# Designing a minibinder against a Leptospira YubB ferredoxin-like domain-containing protein

Target sequence (possibly one domain of the protein): MEYYESIRTSLSLEEIREQIRDTLSVSNIQISECNVTLRSDEFEIELDWTPLNPMRETYENLRTKFRVLRSEREYSILEDWQKILRTFTTHVSIRMMDCYFLYSKVSLEKFCKRVGIEFDCGVFDFDYENDNEWAIAETDDFIFHLSRAYKKNTYHIWNPKECPPGCNYCIDVTVKDSADDREGYGTVWFARWEKIFRDLSCKSIVNYRKSPIH

Starting minibinder: RRRRYWRYLLELFEALSEDDQEAFLQAVRDNPDLFRADGGSFYFFLKSIARGFLFNGNDFFRR

Predicted complex (target, then binder):
């Protein structure tokens, strides 16, 4: 599993590296001018200074990539990383968004039924056009948007650097402004999504998280 | 009466900065061939572009 998040931080790359080293068991560190890679037997972290684009209004100055190398505790390791990453950011969000790319043979209808059971959400609105289908539902706390493509590599063509070939699902989870995000910020529902993904035989899972910026 | 997924697309767009909103609109105008690559789903195309700008991980949409 790969997890990506860009953040805004006032810490230096050196300070971030030392805090990761102090918090996690890191066995190897590789440093270049704008990139740091930290490795253990269980995970790999890549830190990259994102150059400011003068054509864009962007906060984020650090791109992070987290890759789990061992599968037996994949999501618990990721949760530990997300907690650490939160300590680096200078902005606290009242709204968060996750995006998952994955492969599953399960139909969109069955996928949505399983999500609906897990989150006790209402009826999904389904639609389709040509070779693509999607569905949306919401609870008091979340908006779920699921989409499935039937043309080969549709998501890879849109996102060649970030989405592996063969993914046929894109799943967005938006945390609504009414949600309490202080204690459950992205961590509680990872375990629930892990269970859903196992039940539905999901593969090639890549997760992107956007922390809102004021 | 609007469907919930069109409201969702609007919310994605509104989460973009003003500069990224302009870039989104320009990308839609300039890339009709991407629309055809996804099997011709107009909503799906728009959502994919907005998602790319939002997550800053899709260099394909940048100029």
């Amino acid at each position: 599993m790969e997890y990506y998040e860009s953040i805004r931080t006032s810490l230096s790359l050196e300070e971030i590296r030392e805090q990761i080293r102090d918090t996690l068991s890191v066995s190897n560190i590789q440093i270049s001018e704008c990139n740091v890679t930290l490795r253990s037997d269980e995970f790999e972290i890549e830190l990259d200074w994102t150059p400011l684009n003068p054509m864009r209004e962007t906060y984020e100055n650090l791109r992070t990539k987290f890759r789990v190398l061992r599968s037996e505790r994949e999501y618990s390791i990721l949760e530990d990383w997300q907690k650490i990453l939160r300590t680096f950011t200078t902005h606290v969000s009242i709204r968060m968004m996750d995006c998952y790319f994955l492969y599953s043979k399960v139909s969109l209808e069955k996928f949505c039924k399983r999500v609906g059971i897990e989150f006790d959400c209402g009826v999904f609105d389904f639609d389709y056009e040509n070779d693509n289908e999607w569905a949306i539902a919401e609870t008091d706390d979340f908006i779920f948007h699921l989409s499935r493509a039937y043309k080969k590599n549709t998501y890879h063509i849109w996102n060649p650097k970030e989405c592996p070939p063969g993914c046929n699902y894109c799943i967005d989870v938006t945390v609504k402004d009414s949600a309490d995000d202080r204690e459950g910020y992205g961590t509680v529902w990872f375990a629930r999504w892990e269970k859903i993904f196992r039940d539905l035989s999901c593969k090639s899972i890549v997760n992107y998280r956007k922390s809102p910026i004021h | 009466r609007r469907r919930r997924y069109w409201r969702y697309l609007l919310e994605l767009f509104e989460a973009l900065s003003e500069d990224d909103q302009e870039a989104f609109l320009q990308a839609v105008r300039d890339n009709p061939d991407l629309f055809r690559a996804d099997g011709g789903s107009f909503y799906f195309f728009l959502k994919s572009i907005a998602r790319g700008f939002l997550f800053n991980g899709n260099d394909f949409f940048r100029r």

All structures and binding outcomes here are computed predictions, with no experimental measurements behind them.

## 1. R51E

Is R51E good or bad for binding?

Prediction: Neither; it is about level with the starting design.

In binder helix 4, Arg51 rests against target Cys99 and Phe101. Glu51 instead meets target Met97 and brings its negative charge near target Asp172. The pose shifts: binder Tyr8 loses hold of Asp172, while binder Phe35 gains contact with target Trp158. Gains and losses may cancel. The starting design remains the current lead.

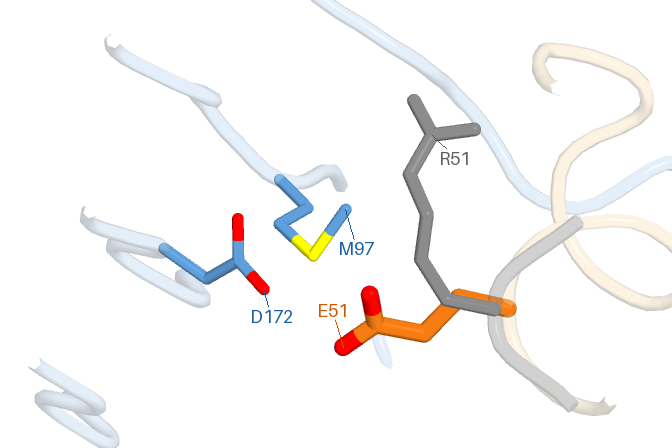
R51E near target Met97 and Asp172, with the old binder overlaid on the new pose, the old side chain gray, the new one orange and target residues blue. Here and below, any dashes link polar atoms that lie close in one sampled model; the description keeps to bonds found in a majority of the models.

## 2. S17H + N56H

How does S17H + N56H fare against the current lead?

Prediction: It fares better.

Binder loop residue Ser17 only grazes target Glu57, whereas His17 lies against target Arg56. In binder helix 4, Asn56 hydrogen-bonds to that arginine. His56 instead contacts target Glu162 and Tyr208, hydrogen-bonding to Glu162 and, through its backbone, to target Arg63. Histidine offers both a flat ring and polar atoms, which may suit these surfaces, but neither substitution can take sole credit. Both are carried forward.

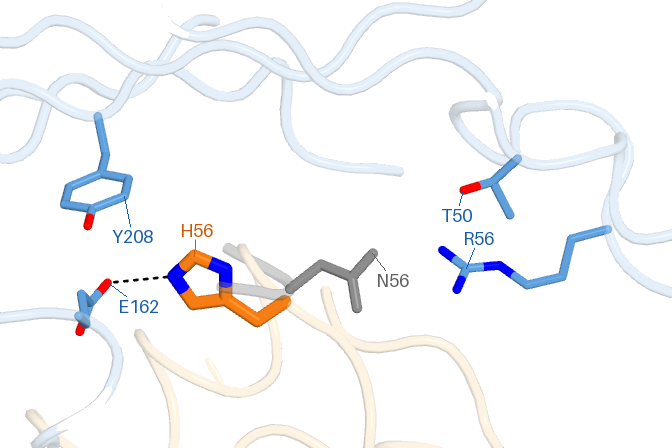
N56H with target Thr50, Arg56, Glu162 and Tyr208.

## 3. S48N

Is the S48N variant a better binder than the current lead?

Prediction: Yes, it is the better binder.

Ser48, in binder helix 4, touches target Trp158. Asn48 keeps that contact and reaches target Tyr155 too. The longer amide probably fills the space beside these rings more fully, outweighing the contacts that binder Asp38 loses with target Thr154. Asn48 joins the current lead.

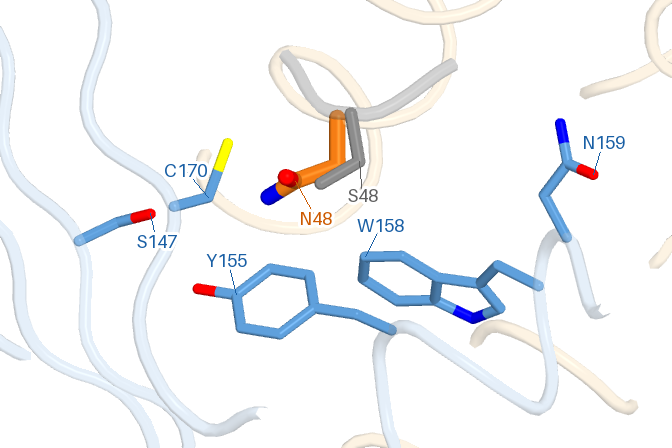
S48N among target Ser147, Tyr155, Trp158, Asn159 and Cys170.

## 4. W6D

Does W6D make the binder stick better?

Prediction: No, it makes binding much worse.

Neither tryptophan nor aspartate at this position in binder helix 1 touches the target consistently, so direct contacts do not explain the drop. Trp6 may support the binder's own fold, which a small, charged side chain with little helical preference could unsettle. Farther away, binder Asn48 loses target Tyr155 and binder His56 loses target Tyr208. Trp6 stays.

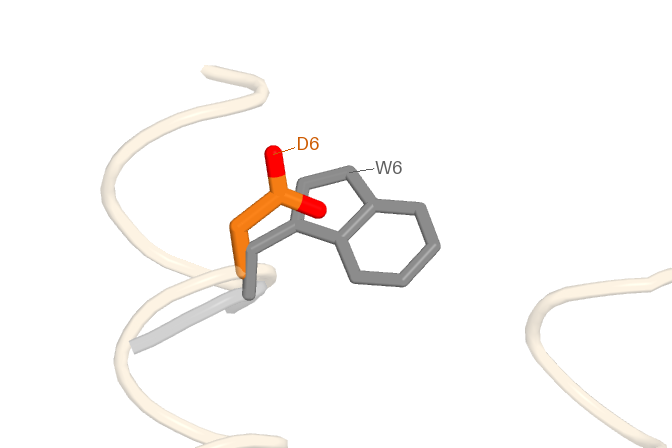
W6D, with no target residue close enough to be drawn.

## 5. L54G + F61Y

Would L54G + F61Y be expected to raise or lower binding?

Prediction: Lower it, and by a lot.

Leu54, in binder helix 4, covers target Met97 and makes a backbone hydrogen bond to target Lys210. Binder loop residue Phe61 has no lasting target contact. The variant cannot be placed reliably on the target, so its contacts are unknown. Glycine removes a hydrophobic side chain and tends to loosen helices, a plausible cause, though the added hydroxyl of Tyr61 may also matter. Neither is kept.

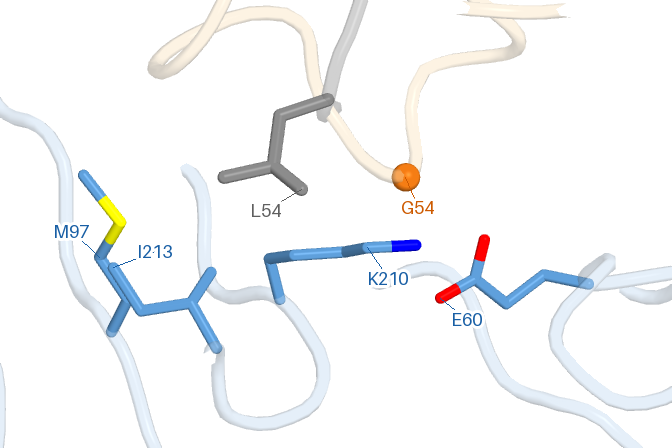
L54G, overlaid on the earlier design's pose, near target Glu60, Met97, Lys210 and Ile213.

## 6. F55G + F60P

What is the verdict on F55G + F60P?

Prediction: Unfavorable, with far weaker binding.

Phe55, in binder helix 4, nestles among target Met97, Cys99, Tyr208, Arg209 and Lys210; Gly55 merely brushes target Ser211. In the binder's final loop, Phe60 leans on target Asn159, while Pro60 only skims that stretch. Binder His56 also loses target Glu162. Removing the well-embedded Phe55 ring is a likely cause, but proline's backbone restriction could contribute. Both phenylalanines stay.

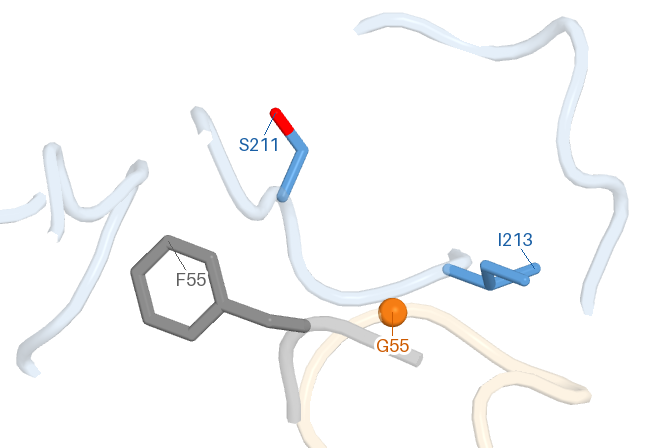
F55G near target Ser211 and Ile213, with the old binder overlaid on the new pose.

## 7. R1A

Is R1A good or bad for binding?

Prediction: Bad; it falls behind the current lead.

At the binder's N-terminus, neither Arg1 nor Ala1 makes a persistent target contact. Elsewhere, binder Arg51 trades its salt bridge with target Glu162 for a hydrogen bond to target Asn159, and binder Asn48 loses target Tyr155. Removing a positive charge might weaken long-range attraction to acidic target residues, but the contacts give no direct explanation. Arg1 is retained.

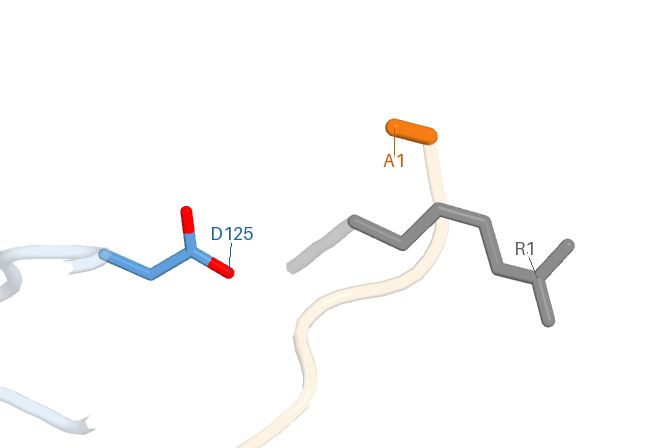
R1A with target Asp125.

## 8. K47Q

How does K47Q compare with the current lead?

Prediction: It fares worse.

Lys47, in binder helix 4, lies along target His145 and forms a salt bridge with target Asp172. Gln47 keeps the His145 contact but offers Asp172 only a neutral hydrogen bond. Binder Arg51 switches to Asp172, leaving target Glu162 and Phe101, and binder Asn48 loses target Tyr155. The cost may come from this rearrangement as much as from the missing charge. Lys47 stays.

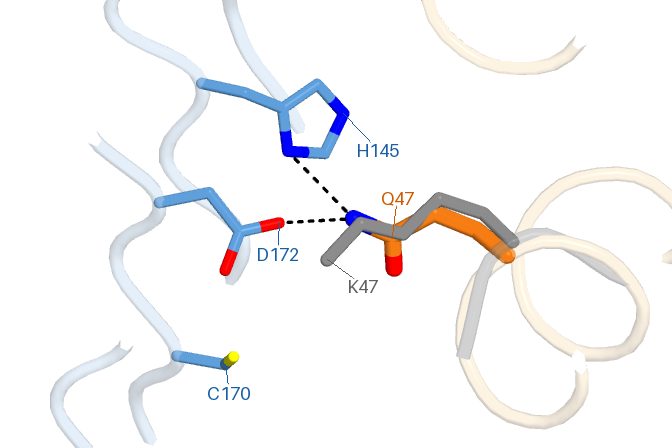
K47Q beside target His145, Cys170 and Asp172.

## 9. F44I + K47V

Is the F44I + K47V variant a better binder than the current lead?

Prediction: No, they are on par.

Both positions lie in binder helix 4. Ile44 preserves Phe44's contacts with target Asn132, Trp134, Ser147, Tyr155 and Trp158, but not Arg148 or Ala149. Val47 hardly reaches target His145 and Asp172, so the lysine's salt bridge disappears, while binder Asp38 regains target Thr154. That bridge is apparently dispensable in this combination, perhaps because Ile44 compensates, though the pair cannot be separated. Neither is adopted.

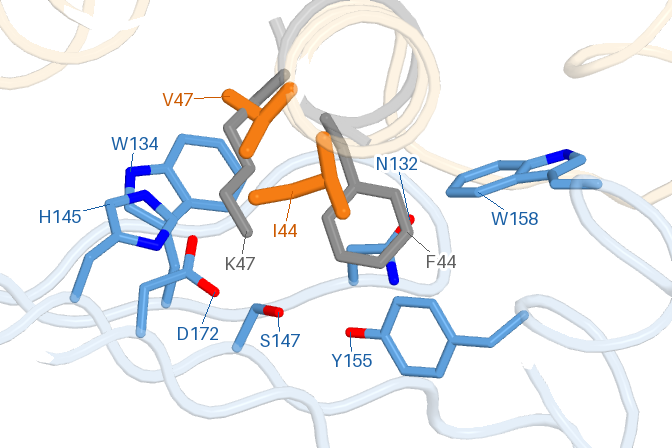
F44I + K47V among target Asn132, Trp134, His145, Ser147, Tyr155, Trp158 and Asp172.

## 10. Y43Q

Does Y43Q help the binder stick to the target?

Prediction: No, binding becomes far weaker.

Tyr43, in binder helix 4, sets its ring against target Trp134 and His145 and hydrogen-bonds to the histidine. With Gln43, no dependable binding arrangement emerges. Glutamine can form hydrogen bonds but lacks the broad, rigid ring, suggesting that aromatic packing matters here. Tyr43 remains.

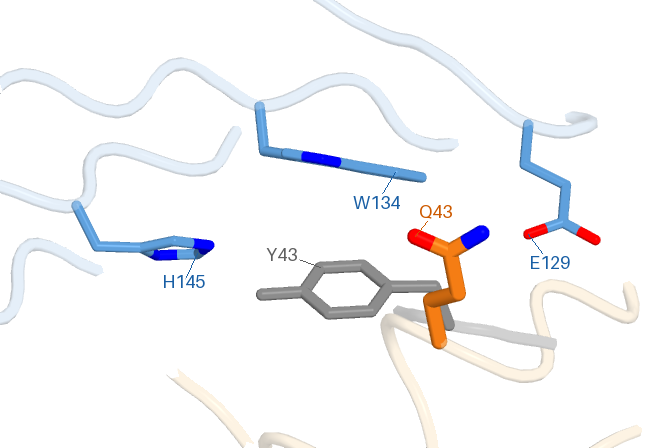
Y43Q near target Glu129, Trp134 and His145.

## 11. Y8F

Would Y8F be expected to raise or lower binding?

Prediction: Lower it, most likely.

Tyr8, in binder helix 1, sits against target Ile136, Ile143, His145 and Asp172. Phe8 keeps all of this packing but cannot make the tyrosine's hydrogen bond to Asp172. Since only a hydroxyl is removed, that bond probably accounts for the difference. The current lead keeps Tyr8.

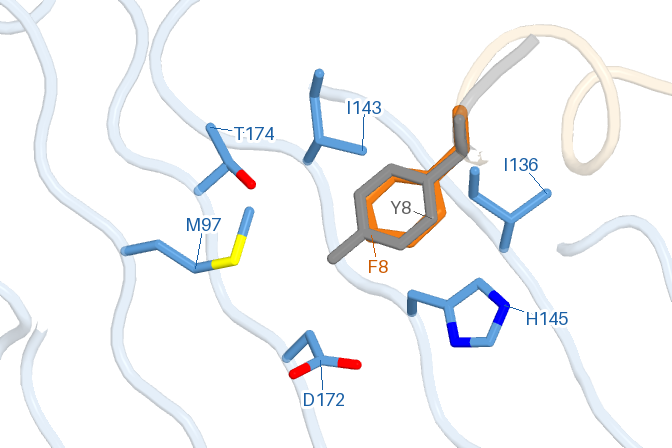
Y8F among target Met97, Ile136, Ile143, His145, Asp172 and Thr174.

## 12. L12F + N58M

What is the verdict on L12F + N58M?

Prediction: Strongly unfavorable, with much weaker binding.

Leu12, in binder helix 1, contacts target Met97, while binder loop residue Asn58 scarcely meets target Arg56. The variant's position on the target is too uncertain to read contacts from. Phenylalanine may crowd a space that fits leucine, or methionine may disturb the loop. Both substitutions are dropped.

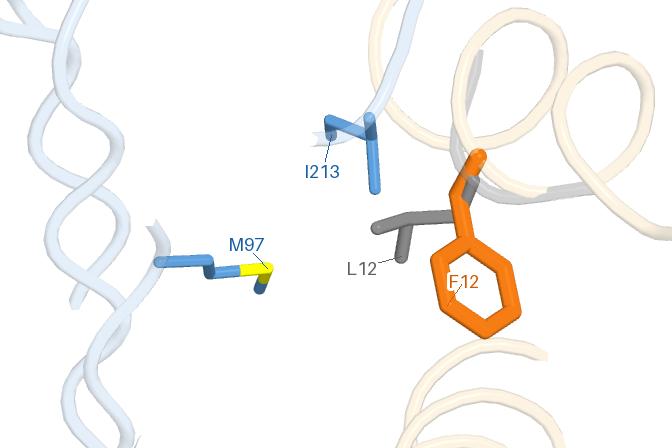
L12F, overlaid on the earlier design's pose, near target Met97 and Ile213.

## 13. H56N

Is H56N good or bad for binding?

Prediction: Neither; it roughly matches the current lead.

This restores the original residue in binder helix 4. Asn56 gives up the histidine's packing against target Glu162 and Tyr208, yet hydrogen-bonds to Glu162 and target Arg63. Either polar side chain seems adequate. His17 may therefore have supplied the gain in variant 2, although Asn48 has since changed the background. His56 is kept.

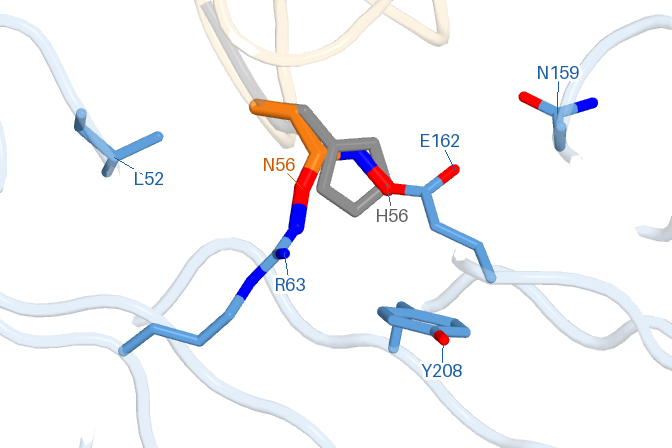
H56N with target Leu52, Arg63, Asn159, Glu162 and Tyr208.

## 14. F44L

How does F44L fare against the current lead?

Prediction: It fares better.

Like isoleucine earlier, Leu44 in binder helix 4 keeps target Asn132, Trp134, Ser147, Tyr155 and Trp158 while releasing Arg148 and Ala149. Binder Asp38 gains hydrogen bonds with target Asn153 and Thr154, and binder His17 meets target Thr58, although binder Leu34 loses its packing against Trp158. A smaller hydrophobic side chain may let the neighboring loop settle more closely. Leu44 is carried forward.

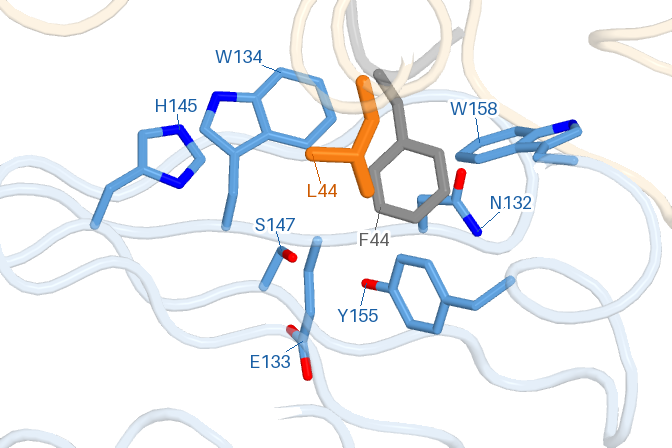
F44L among target Asn132, Trp134, His145, Ser147, Tyr155 and Trp158.

## 15. Y5S

Is the Y5S variant a better binder than the current lead?

Prediction: No, the two are about equal.

Tyr5, in binder helix 1, lies against target Asp127 and Trp134 and hydrogen-bonds to the aspartate. Ser5 instead hydrogen-bonds to Trp134. Binder Arg2 takes up Asp127 through a salt bridge and bonds to the backbone of target Tyr128, plausibly offsetting the lost ring. Tyr5 stays.

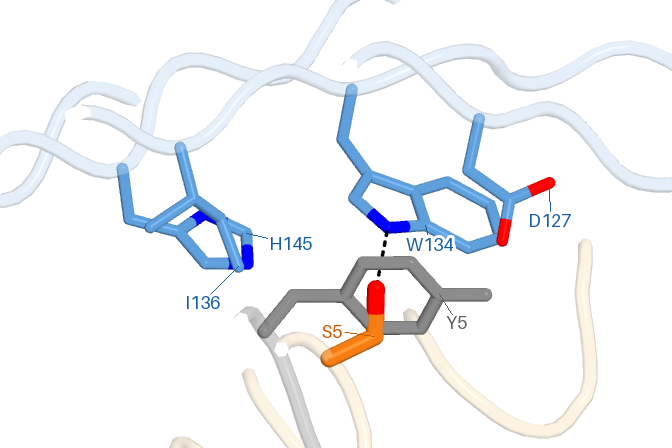
Y5S near target Asp127, Trp134, Ile136 and His145.

## What this target wants

The best design is variant 14, which carries S17H + F44L + S48N + N56H and is predicted to bind far better than the starting design, with a confidently modelled interface.

Final minibinder: RRRRYWRYLLELFEALHEDDQEAFLQAVRDNPDLFRADGGSFYLFLKNIARGFLFHGNDFFRR

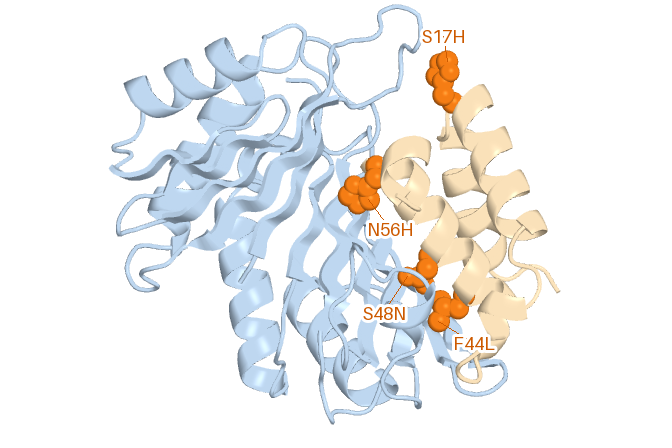
The whole final complex, with the target pale blue, the binder pale orange and side chains that differ from the start as orange spheres.

The predictions favor an interface carried by binder helix 4 and supported by helix 1. They favor tyrosines at binder positions 43 and 8, with rings against the target surface around His145 and hydrogen bonds to His145 and Asp172, respectively. Beside target Tyr155 and Trp158, leucine is preferred to phenylalanine at binder position 44, and asparagine to serine at 48. Lysine suits binder position 47, opposite target Asp172, better than glutamine, although valine is tolerated alongside Ile44.

On the evidence of paired substitutions only, binder Leu12, Leu54 and Phe55 are worth keeping as hydrophobic cover around target Met97, as is binder His17 near target Thr58. Binder positions 5, 51 and 56 show more latitude.

The predictions argue against stripping the ring from binder Tyr43 or the hydroxyl from Tyr8, and probably against glycine in helix 4. They also discourage treating noncontacting residues as free to change: replacing binder Trp6 or Arg1 weakens predicted binding even though neither steadily touches the target.